Substitutions in an antibody Fv against a Sediminicola histidine kinase

The target is a histidine kinase from Sediminicola, possibly a single domain of it: MKEVPHLNYIRELSGGDEVLEKKFIALIKNEFPIEKEIYLENLEDKKYKDTRQMVQKLKPKLNFLGLQEGYRLALRYEEDLQYEDPKLQKEFLEILERIESYINTL

The starting Fv, with heavy (HC) and light (LC) chains each numbered sequentially: VH: EVKLVESGGGLVKPGGSLKLSCAASGFPFSSFQMSWVRQTPEKRLEWVVSIFPLGSIDYLDSVKGRFTVSRDNARNILYLQMTSLRSEDTAMYFCARVGFNKKELALKMDVWGAGTSVTVSS VL: DVLMTQTPLSLPVSLGDQASISCRSSQTLELFEAYNYLDWFLQKPGQSPKLLIYKVSKRDSGVPDRFSGSGSGTDFTLKISRVEAEDLGVYYCFQGLFLPLTFGGGTKLEIK

Folding the sequences together gives this model.
């Protein structure tokens, strides 16, 4: 188990302001499930250009949740998808499932 | 009133080391994210590293492992330790304060120093 | 890496002219459905960069209202309604959303 989501980056951005922290968390909780669903639909339909665009939209949330290794994996996956190669899809899904489980505890 | 002053630049051979300093004044230094940004001889601006108040650090990949950012909050000094220097590290190095606008949820590099020059040449 | 492409590379003007500078990003800079993280800097000759505009259209403190920014997604524009001599220099766009943080290549605003 290499890496788990956390709020350290969001807390730094918020400067210790709990109201701002909660606002960032709410924005992630509102957007992530929808983006994950669209990503999975595009991947299932083998729409790799659209899949790649959803990886691009999801990347900043990996960073906000402190997933630096996951962010680097997403960069490589994005590059692979440009060549219609979804070989990292299983690893990326594992990251998305960790995020989903984590944000549901918030 | 808010001021950033860089120092420590110079001429160094490839593989050499330098330590840059940035003296900050006029604001609560320990509460701000700080960045190093460099400008190449071709005038391209390149973000190098950011250090956050609680200790998180993001590096440009090409400098990771060679450059180390640190901060001394008691003395209001930001440091950049550079090692294994290469010719592509030749640049003017700027220290920048990263402010946060709460209303806009926006980070902004709102204060820059004048820079210190680093030349890496045989 | 997010590529930031500025056009034109050089923009010769007469004082009093309008000026318009374009910045295109290789990825959308929109986050949280409404937040576009695109900034503009001016570097005057012999000086360090100075923040003009952040978050597409928000002027930093002390920036004259003849500067305006617009755009969303991947296409952004900086406009100067009446160029003054103090506006001359190199303009850079900057994205602060994706690591590594990246600048455009610059647009030199100069007297023709």
């Amino acid at each position: 188990m290499k890496e788990v989501p956390h709020l350290n980056y969001i807390r730094e951005l918020s400067g210790g302001d709990e109201v701002l922290e909660k606002k960032f968390i709410a924005l992630i909780k509102n957007e992530f499930p929808i983006e994950k669903e669209i990503y999975l639909e595009n991947l299932e339909d083998k729409k790799y250009k659209d899949t790649r665009q959803m990886v691009q939209k999801l990347k900043p949330k990996l960073n906000f949740l402190g997933l630096q290794e996951g962010y680097r994996l997403a960069l490589r996956y994005e590059e692979d998808l440009q060549y219609e190669d979804p070989k990292l899809q299983k690893e990326f899904l594992e990251i998305l499932e960790r995020i989903e489980s984590y944000i549901n505890t918030l | 009133e808010v001021k950033l002053v860089e120092s420590g630049g110079g001429l160094v051979k490839p593989g050499g080391s330098l330590k840059l300093s940035c003296a900050a004044s006029g604001f609560p230094f320990s509460s701000f994210q700080m960045s190093w940004v460099r400008q190449t001889p071709e005038k391209r601006l390149e973000w190098v590293v950011s250090i956050f108040p609680l200790g998180s650090i993001d590096y440009l990949d090409s400098v990771k492992g060679r450059f180390t950012v640190s901060r001394d909050n008691a003395r209001n000094i930001l440091y950049l330790q550079m090692t294994s220097l290469r010719s592509e590290d030749t640049a003017m190095y700027f220290c920048a304060r990263v402010g946060f606008n709460k209303k806009e949820l926006a980070l902004k590099m709102d204060v820059w120093g004048a820079g210190t020059s680093v030349t890496v040449s045989s | 890496d997010v590529l930031m492409t500025q056009t034109p590379l050089s923009l010769p003007v007469s004082l009093g002219d309008q000026a318009s500078i374009s910045c295109r990003s290789s990825q959308t800079l929109e986050l949280f459905e409404a937040y576009n993280y695109l900034d503009w800097f001016l570097q005057k000759p012999g000086q360090s960069p100075k923040l003009l505009i952040y978050k597409v259209s928000k002027r930093d403190s002390g920036v004259p209202d003849r500067f305006s920014g617009s755009g969303s997604g991947t296409d952004f524009t900086l406009k100067i309604s009446r160029v003054e001599a103090e506006d001359l220099g190199v303009y850079y766009c900057f994205q602060g959303l994706f690591l590594p943080l990246t600048f455009g290549g610059g647009t030199k605003l100069e007297i023709k």

All structures and effects described here come from computation, and none has been measured.

Round 1. The starting design is the first template, and it receives HC Phe100Val + LC Leu31Thr + LC Phe32Ile. HC Phe100 rests on target Phe24, and LC Leu31 on target Pro60 and Phe64. LC Phe32 lies against target Phe24, Leu27, Ile28, Glu31 and Phe64, with a backbone hydrogen bond to Glu31. Predicted affinity is lower, and the variant cannot be placed reliably on the target. Shrinking three hydrophobic side chains probably leaves this greasy surface poorly covered, though their separate effects are unknown.

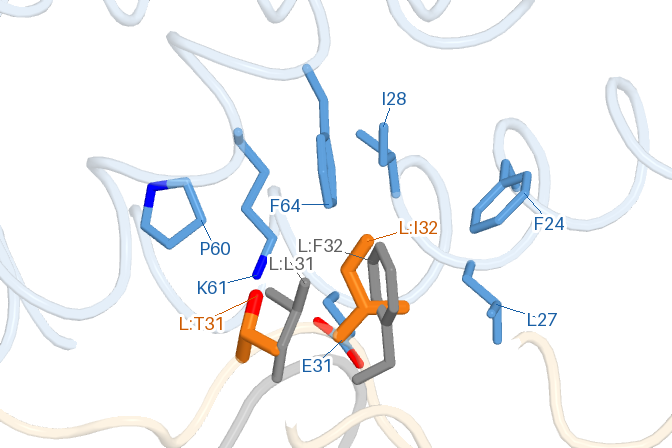
LC Phe32Ile and LC Leu31Thr near target Phe24, Leu27, Pro60 and Phe64, with old side chains gray, new ones orange and target residues blue. The close-ups each come from a single predicted structure, whose polar contacts are dashed; a bond that most other predictions lack is treated as absent in the text.

Round 2. HC Ser56Ala alters a CDR-H2 serine that touches target Glu12 and hydrogen bonds to it through both side chain and backbone. The substitution lowers predicted affinity. No dependable pose emerges, but the likely cost is the hydroxyl, a good partner for a carboxylate.

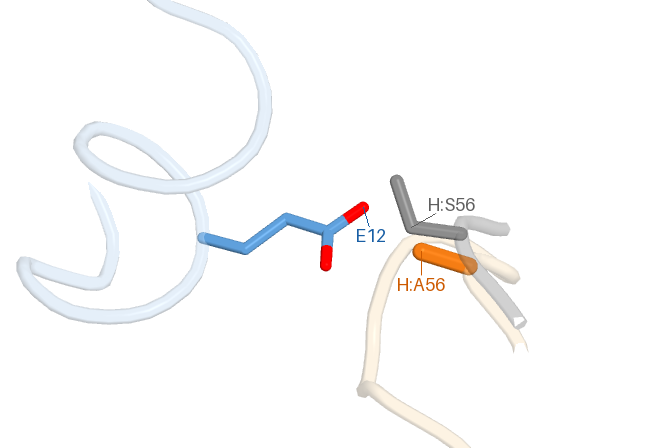
HC Ser56Ala beside target Glu12.

Round 3. The substitutions are HC Phe52Tyr + HC Leu54Gln + LC Leu97Ile. HC Phe52 contacts target Tyr9 and Glu12, HC Leu54 contacts target Glu12, and LC Leu97 sits on target Pro60. Predicted affinity is far lower. With the pose uncertain, no new contacts can be read. Added polarity in CDR-H2 or altered branching in CDR-L3 could be responsible.

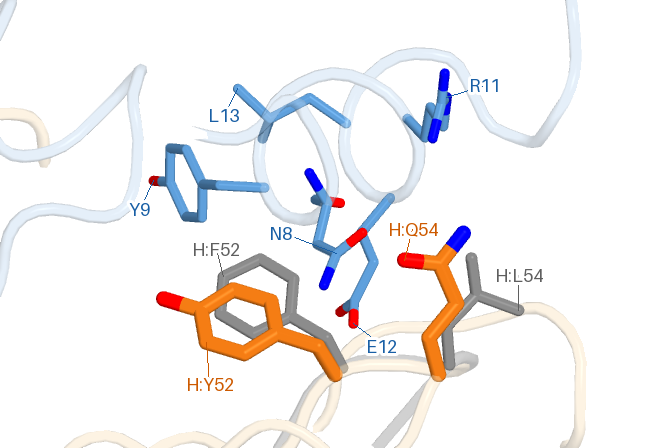
HC Phe52Tyr and HC Leu54Gln near target Tyr9, Arg11 and Glu12, with the variant overlaid on the template's pose.

Round 4. HC Phe100Leu replaces the CDR-H3 ring that leans on target Phe24. Predicted affinity is higher, and this variant becomes the template. The leucine settles against target Leu20 instead. LC Leu31 gains a backbone hydrogen bond to target Lys61, and a close approach of like charges between LC Glu33 and target Glu31 disappears. A smaller, still hydrophobic side chain seems to let the whole Fv seat better.

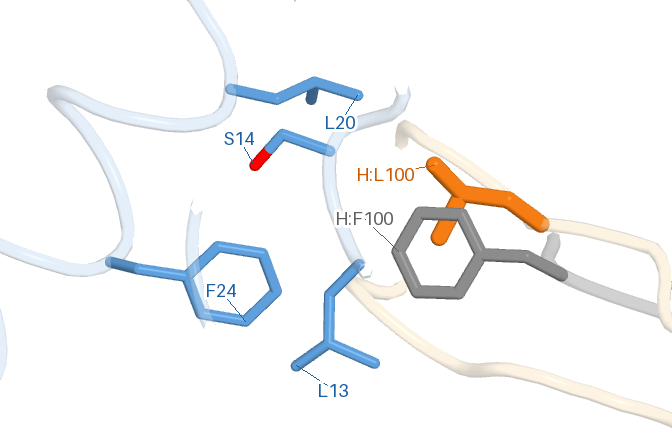
HC Phe100Leu among target Leu13, Ser14, Leu20 and Phe24.

Round 5. HC Lys102Glu reverses the charge of a residue that forms a salt bridge with target Asp17 and lies along target Leu20. The result is lower predicted affinity. The glutamate still reaches Leu20, but it puts a negative charge near Asp17, a plausible penalty. LC Gln27 and LC Thr28 also lose contacts with target Tyr71 and Gln56, respectively.

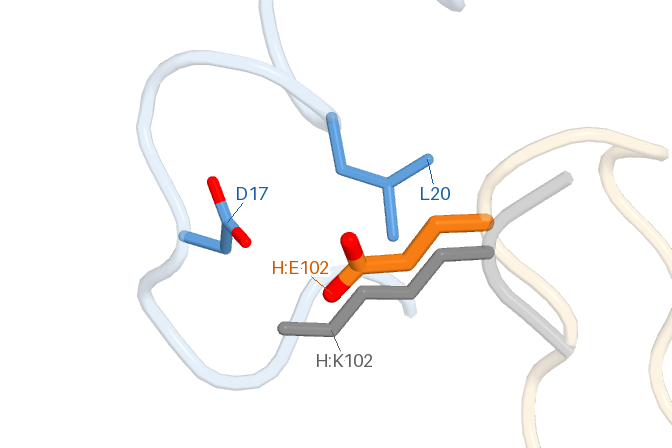
HC Lys102Glu next to target Asp17 and Leu20.

Round 6. This round combines HC Pro53Val + HC Lys102Glu + LC Leu99Pro. In the template, HC Pro53 only grazes target Glu12, HC Lys102 pairs with target Asp17 and touches Leu20, and LC Leu99 has no consistent partner. Predicted affinity rises, so all three are carried forward. HC Val53 meets target Gly15, LC Pro99 brushes target Tyr9, and the backbone of LC Leu97 hydrogen bonds to Tyr9. HC Glu102 adds a backbone hydrogen bond to target Lys23 while remaining near Asp17. Since the glutamate was unfavorable alone, the benefit probably comes from one or both of the other substitutions, or from the combination.

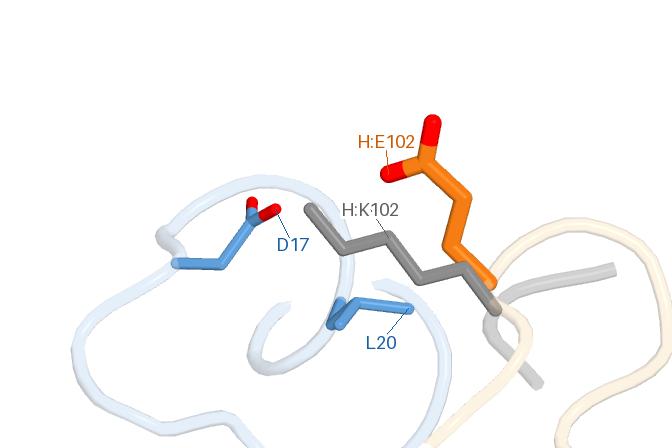
HC Lys102Glu, one of this round's substitutions, with target Asp17 and Leu20.

Round 7. LC Glu33Pro changes a CDR-L1 residue that has a backbone hydrogen bond to target Glu31 and a salt bridge to target Lys57. Here predicted affinity is lower. Proline touches Glu31 but makes neither polar interaction, as it lacks both an amide hydrogen and a charge. Its rigid ring may also shift the loop: LC Phe32 leaves target Phe24, while LC Tyr35 reaches target Leu27.

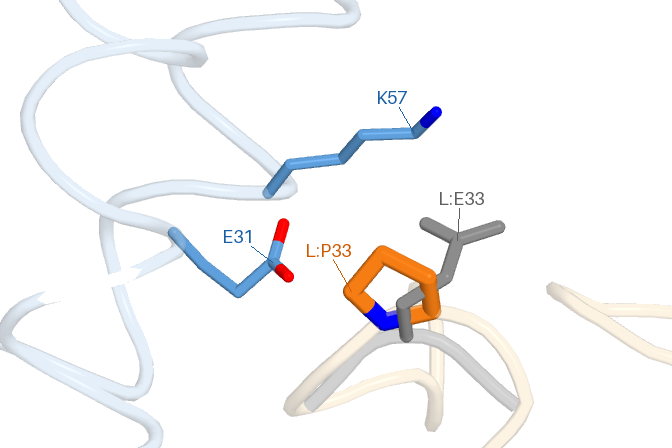
LC Glu33Pro with target Glu31 and Lys57.

Round 8. HC Leu54Phe enlarges a residue that lies against target Arg11, Glu12 and Gly15 and bonds to Glu12 through its backbone. Predicted affinity drops. Yet the phenylalanine keeps all these contacts and adds target Gly16, and HC Val53 gains a backbone hydrogen bond to Glu12. The contacts do not explain this outcome.

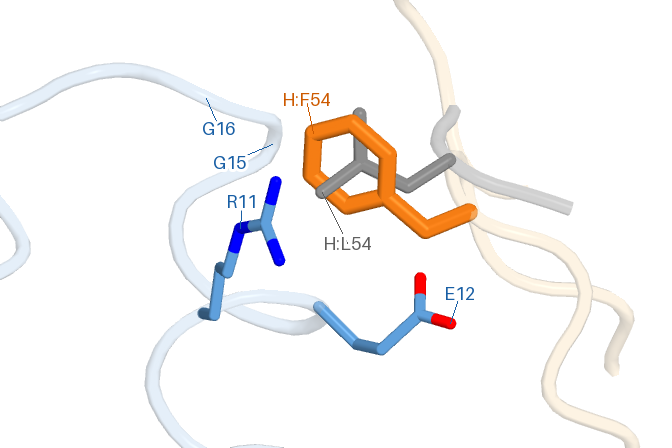
HC Leu54Phe beside target Arg11, Glu12, Gly15 and Gly16.

Round 9. HC Ser56Asn puts an amide in place of the serine that hydrogen bonds to target Glu12. The variant has lower predicted affinity than the template. Asparagine still touches Glu12, but both the side-chain and backbone bonds are gone. Taken with round 2, this suggests that the site needs the short reach of serine's hydroxyl, and that polarity alone is insufficient.

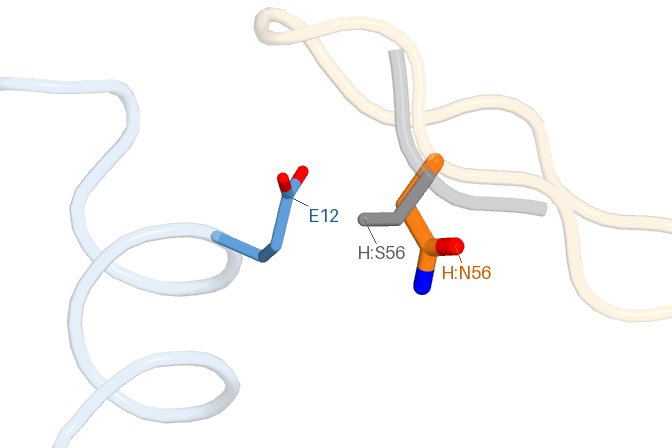
HC Ser56Asn beside target Glu12.

Round 10. HC Leu100Tyr exchanges the leucine resting on target Leu20 for a phenol. Predicted affinity falls sharply, and the model finds no convincing placement for the Fv. Phenylalanine was already less favorable than leucine here. Tyrosine probably brings back that bulk and adds a hydroxyl that is costly to bury among nonpolar groups.

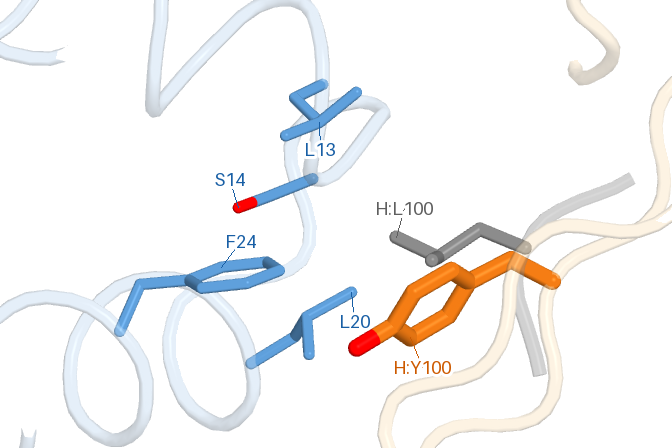
HC Leu100Tyr near target Leu13, Ser14, Leu20 and Phe24.

Round 11. LC Phe32Ile is made on its own. The template's ring nestles among target Phe24, Leu27, Ile28, Glu31, Lys61 and Phe64. Predicted affinity is much lower. Isoleucine leaves this site and touches only target Glu35. The disturbance reaches the heavy chain, where HC Leu54, HC Glu102 and HC Leu107 all lose contacts. The large flat ring appears to anchor the Fv in a way that a shorter, branched side chain cannot.

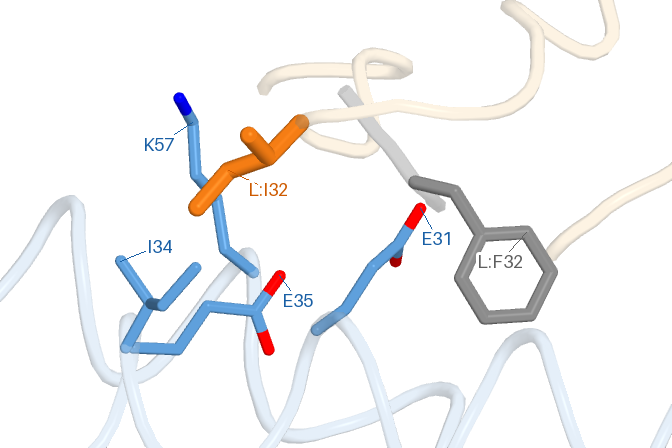
LC Phe32Ile near target Glu31, Ile34, Glu35 and Lys57, with the template overlaid on the variant's pose.

Round 12. HC Asp58His alters a CDR-H2 residue with no regular contact on the target. The change gives higher predicted affinity and joins the template. Histidine hydrogen bonds to target Glu12. HC Phe52 now reaches target Leu13, and LC Phe98 reaches target Tyr9 and Phe64, although HC Leu54 lets go of target Arg11 and Glu12. Replacing an acid with a hydrogen bond donor near a target carboxylate is the likely advantage.

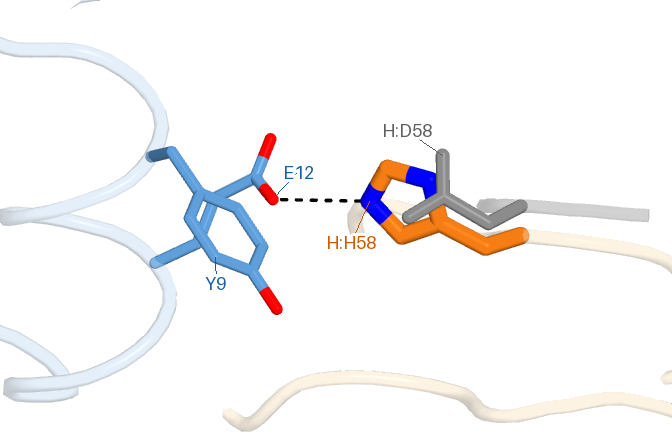
HC Asp58His with target Tyr9 and Glu12.

Round 13. Next come HC Leu100Gln + HC Leu105Phe + LC Leu31Ile. HC Leu100 contacts target Leu13 and Leu20, and HC Leu105 contacts target Lys23 and Phe24. LC Leu31 covers target Pro60, Lys61 and Phe64, with a backbone hydrogen bond to Lys61. Together they make predicted affinity far lower. HC Gln100 bonds to the backbone of Leu13 and touches target Ser14, but abandons Leu20. HC Phe105 adds Leu20 to its contacts, LC Ile31 keeps only Phe64, and HC Ser56 loses its bond to target Glu12. Poorer nonpolar packing may outweigh the gains, though no single substitution can be blamed.

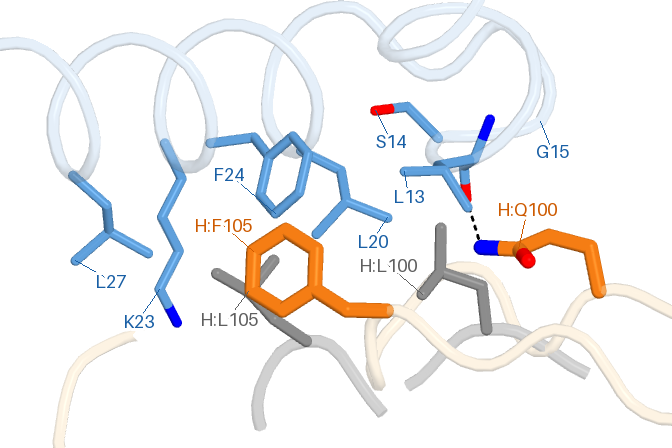
HC Leu105Phe and HC Leu100Gln near target Leu13, Ser14, Leu20, Lys23 and Phe24.

Round 14. LC Gln27Ile replaces a CDR-L1 glutamine that hydrogen bonds to target Lys59. Predicted affinity comes out lower. Isoleucine only skims target Tyr71, and LC Phe98 loses target Tyr9. A hydrocarbon cannot accept a hydrogen bond from lysine, and it apparently finds too little packing to compensate.

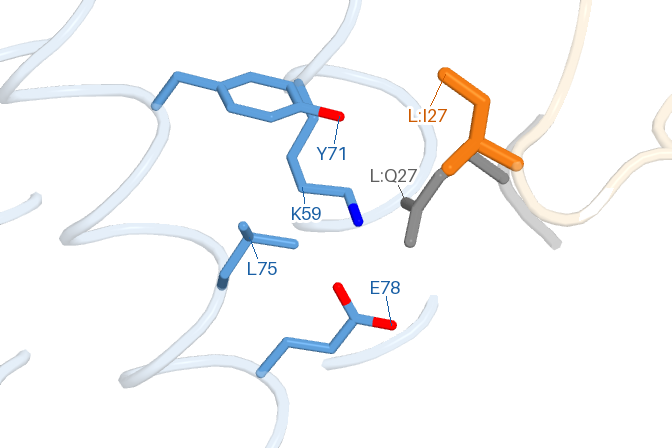
LC Gln27Ile near target Lys59, Tyr71, Leu75 and Glu78.

Round 15. The template receives HC Val53Thr + HC Lys103Arg + LC Phe32Ile. HC Val53 rests on target Gly15, HC Lys103 scarcely reaches target Lys23, and LC Phe32 fills its site between target Phe24 and Phe64. A large fall in predicted affinity follows. HC Thr53 and HC Arg103 make only marginal contact, and LC Ile32 retains just target Leu27 and Glu31. Given round 11, losing the ring could be enough to explain the result.

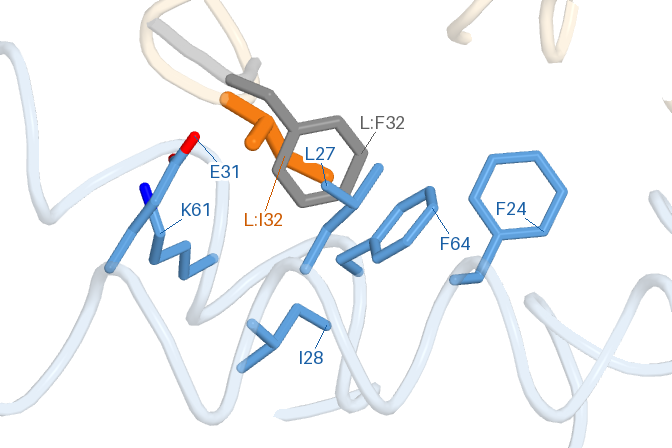
LC Phe32Ile among target Phe24, Leu27, Ile28, Glu31, Lys61 and Phe64.

Round 16. This variant carries HC Ser56Ala + HC Leu105Ser + LC Leu97Val. HC Ser56 hydrogen bonds to target Glu12, HC Leu105 lies on target Lys23 and Phe24, and LC Leu97 bonds through its backbone to target Tyr9. Its predicted affinity is much lower. LC Val97 preserves the backbone bond, but HC Ala56 merely touches Glu12 and HC Ser105 leaves Phe24. LC Phe98 also loses target Tyr9 and Phe64. Lost hydrophobic cover probably compounds the cost of alanine seen in round 2.

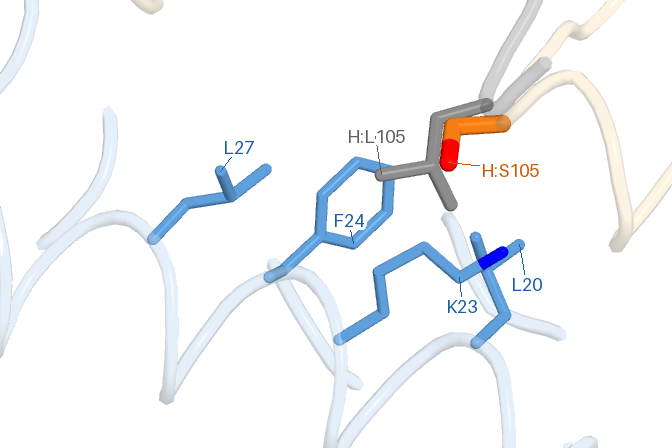
HC Leu105Ser near target Leu20, Lys23, Phe24 and Leu27.

Round 17. The substitutions are HC Leu54Ile + LC Phe32Ser + LC Glu33Gly. HC Leu54 touches target Gly15, LC Phe32 spans the site from target Phe24 to Phe64, and LC Glu33 has a backbone hydrogen bond to target Glu31. Predicted affinity is far below the template's. HC Ile54 adds target Glu12, LC Gly33 keeps the backbone bond, and LC Glu30 gains a salt bridge to target Lys57. However, LC Ser32 reaches only target Leu27 and Glu31. The vacated hydrophobic site is the likeliest cause, although it is not tested separately here.

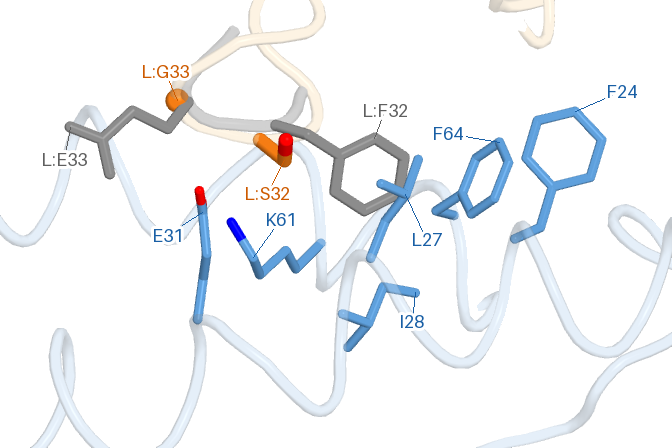
LC Phe32Ser and LC Glu33Gly near target Phe24, Leu27, Glu31 and Phe64.

Round 18. HC Leu100Pro alters the residue lying against target Leu13 and Leu20. Predicted affinity is far lower. Proline makes no lasting contact, and nearby HC Glu102 loses its backbone bond to target Lys23. The ring is probably too short to reach the two leucines, and it may distort CDR-H3.

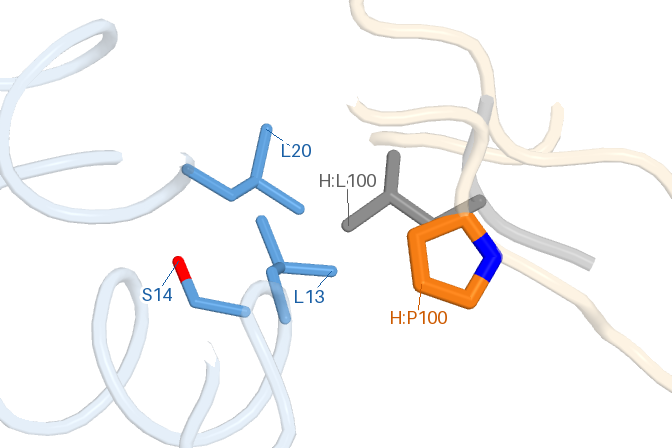
HC Leu100Pro near target Leu13, Ser14 and Leu20.

The best design overall is the template from round 12, which carries HC Pro53Val + HC Asp58His + HC Phe100Leu + HC Lys102Glu + LC Leu99Pro. Its predicted affinity is far higher than that of the starting design, and its interface is modelled with confidence.

Its sequence is: VH: EVKLVESGGGLVKPGGSLKLSCAASGFPFSSFQMSWVRQTPEKRLEWVVSIFVLGSIHYLDSVKGRFTVSRDNARNILYLQMTSLRSEDTAMYFCARVGLNEKELALKMDVWGAGTSVTVSS VL: DVLMTQTPLSLPVSLGDQASISCRSSQTLELFEAYNYLDWFLQKPGQSPKLLIYKVSKRDSGVPDRFSGSGSGTDFTLKISRVEAEDLGVYYCFQGLFPPLTFGGGTKLEIK

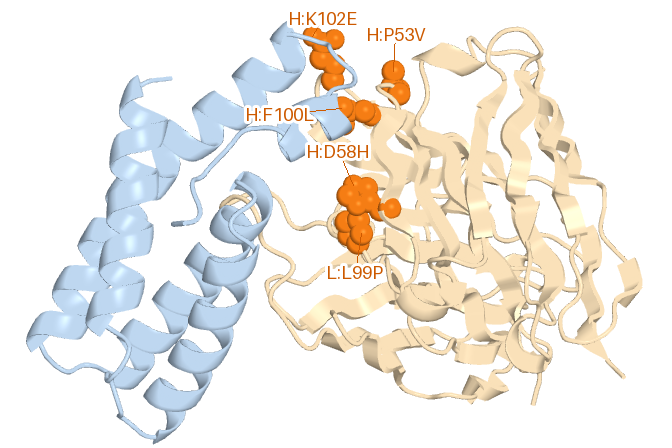
The whole final complex, with the target pale blue, the binder pale orange and side chains that differ from the start shown as orange spheres.

The predictions favor a binder that covers the hydrophobic faces of the target's helices with well-sized side chains. LC position 32 calls for phenylalanine among target Phe24, Leu27, Ile28 and Phe64. At HC position 100, leucine is the best of the residues tried against target Leu13 and Leu20. HC Phe52, HC Leu105, HC Leu107, LC Leu31 and LC Phe98 extend this cover, though none is tested alone. Around it, the predictions favor precise polar partners: HC Ser56 and HC His58 for target Glu12, LC Gln27 for target Lys59, and a backbone hydrogen bond from LC Glu33 to target Glu31.

They disfavor shrinking LC Phe32, putting tyrosine or proline at HC position 100, enlarging HC Leu54 to phenylalanine, and removing those hydrogen bonds. An acid near target Asp17 is also unfavorable on its own, so HC Glu102 is best regarded as tolerated alongside the substitutions that came with it.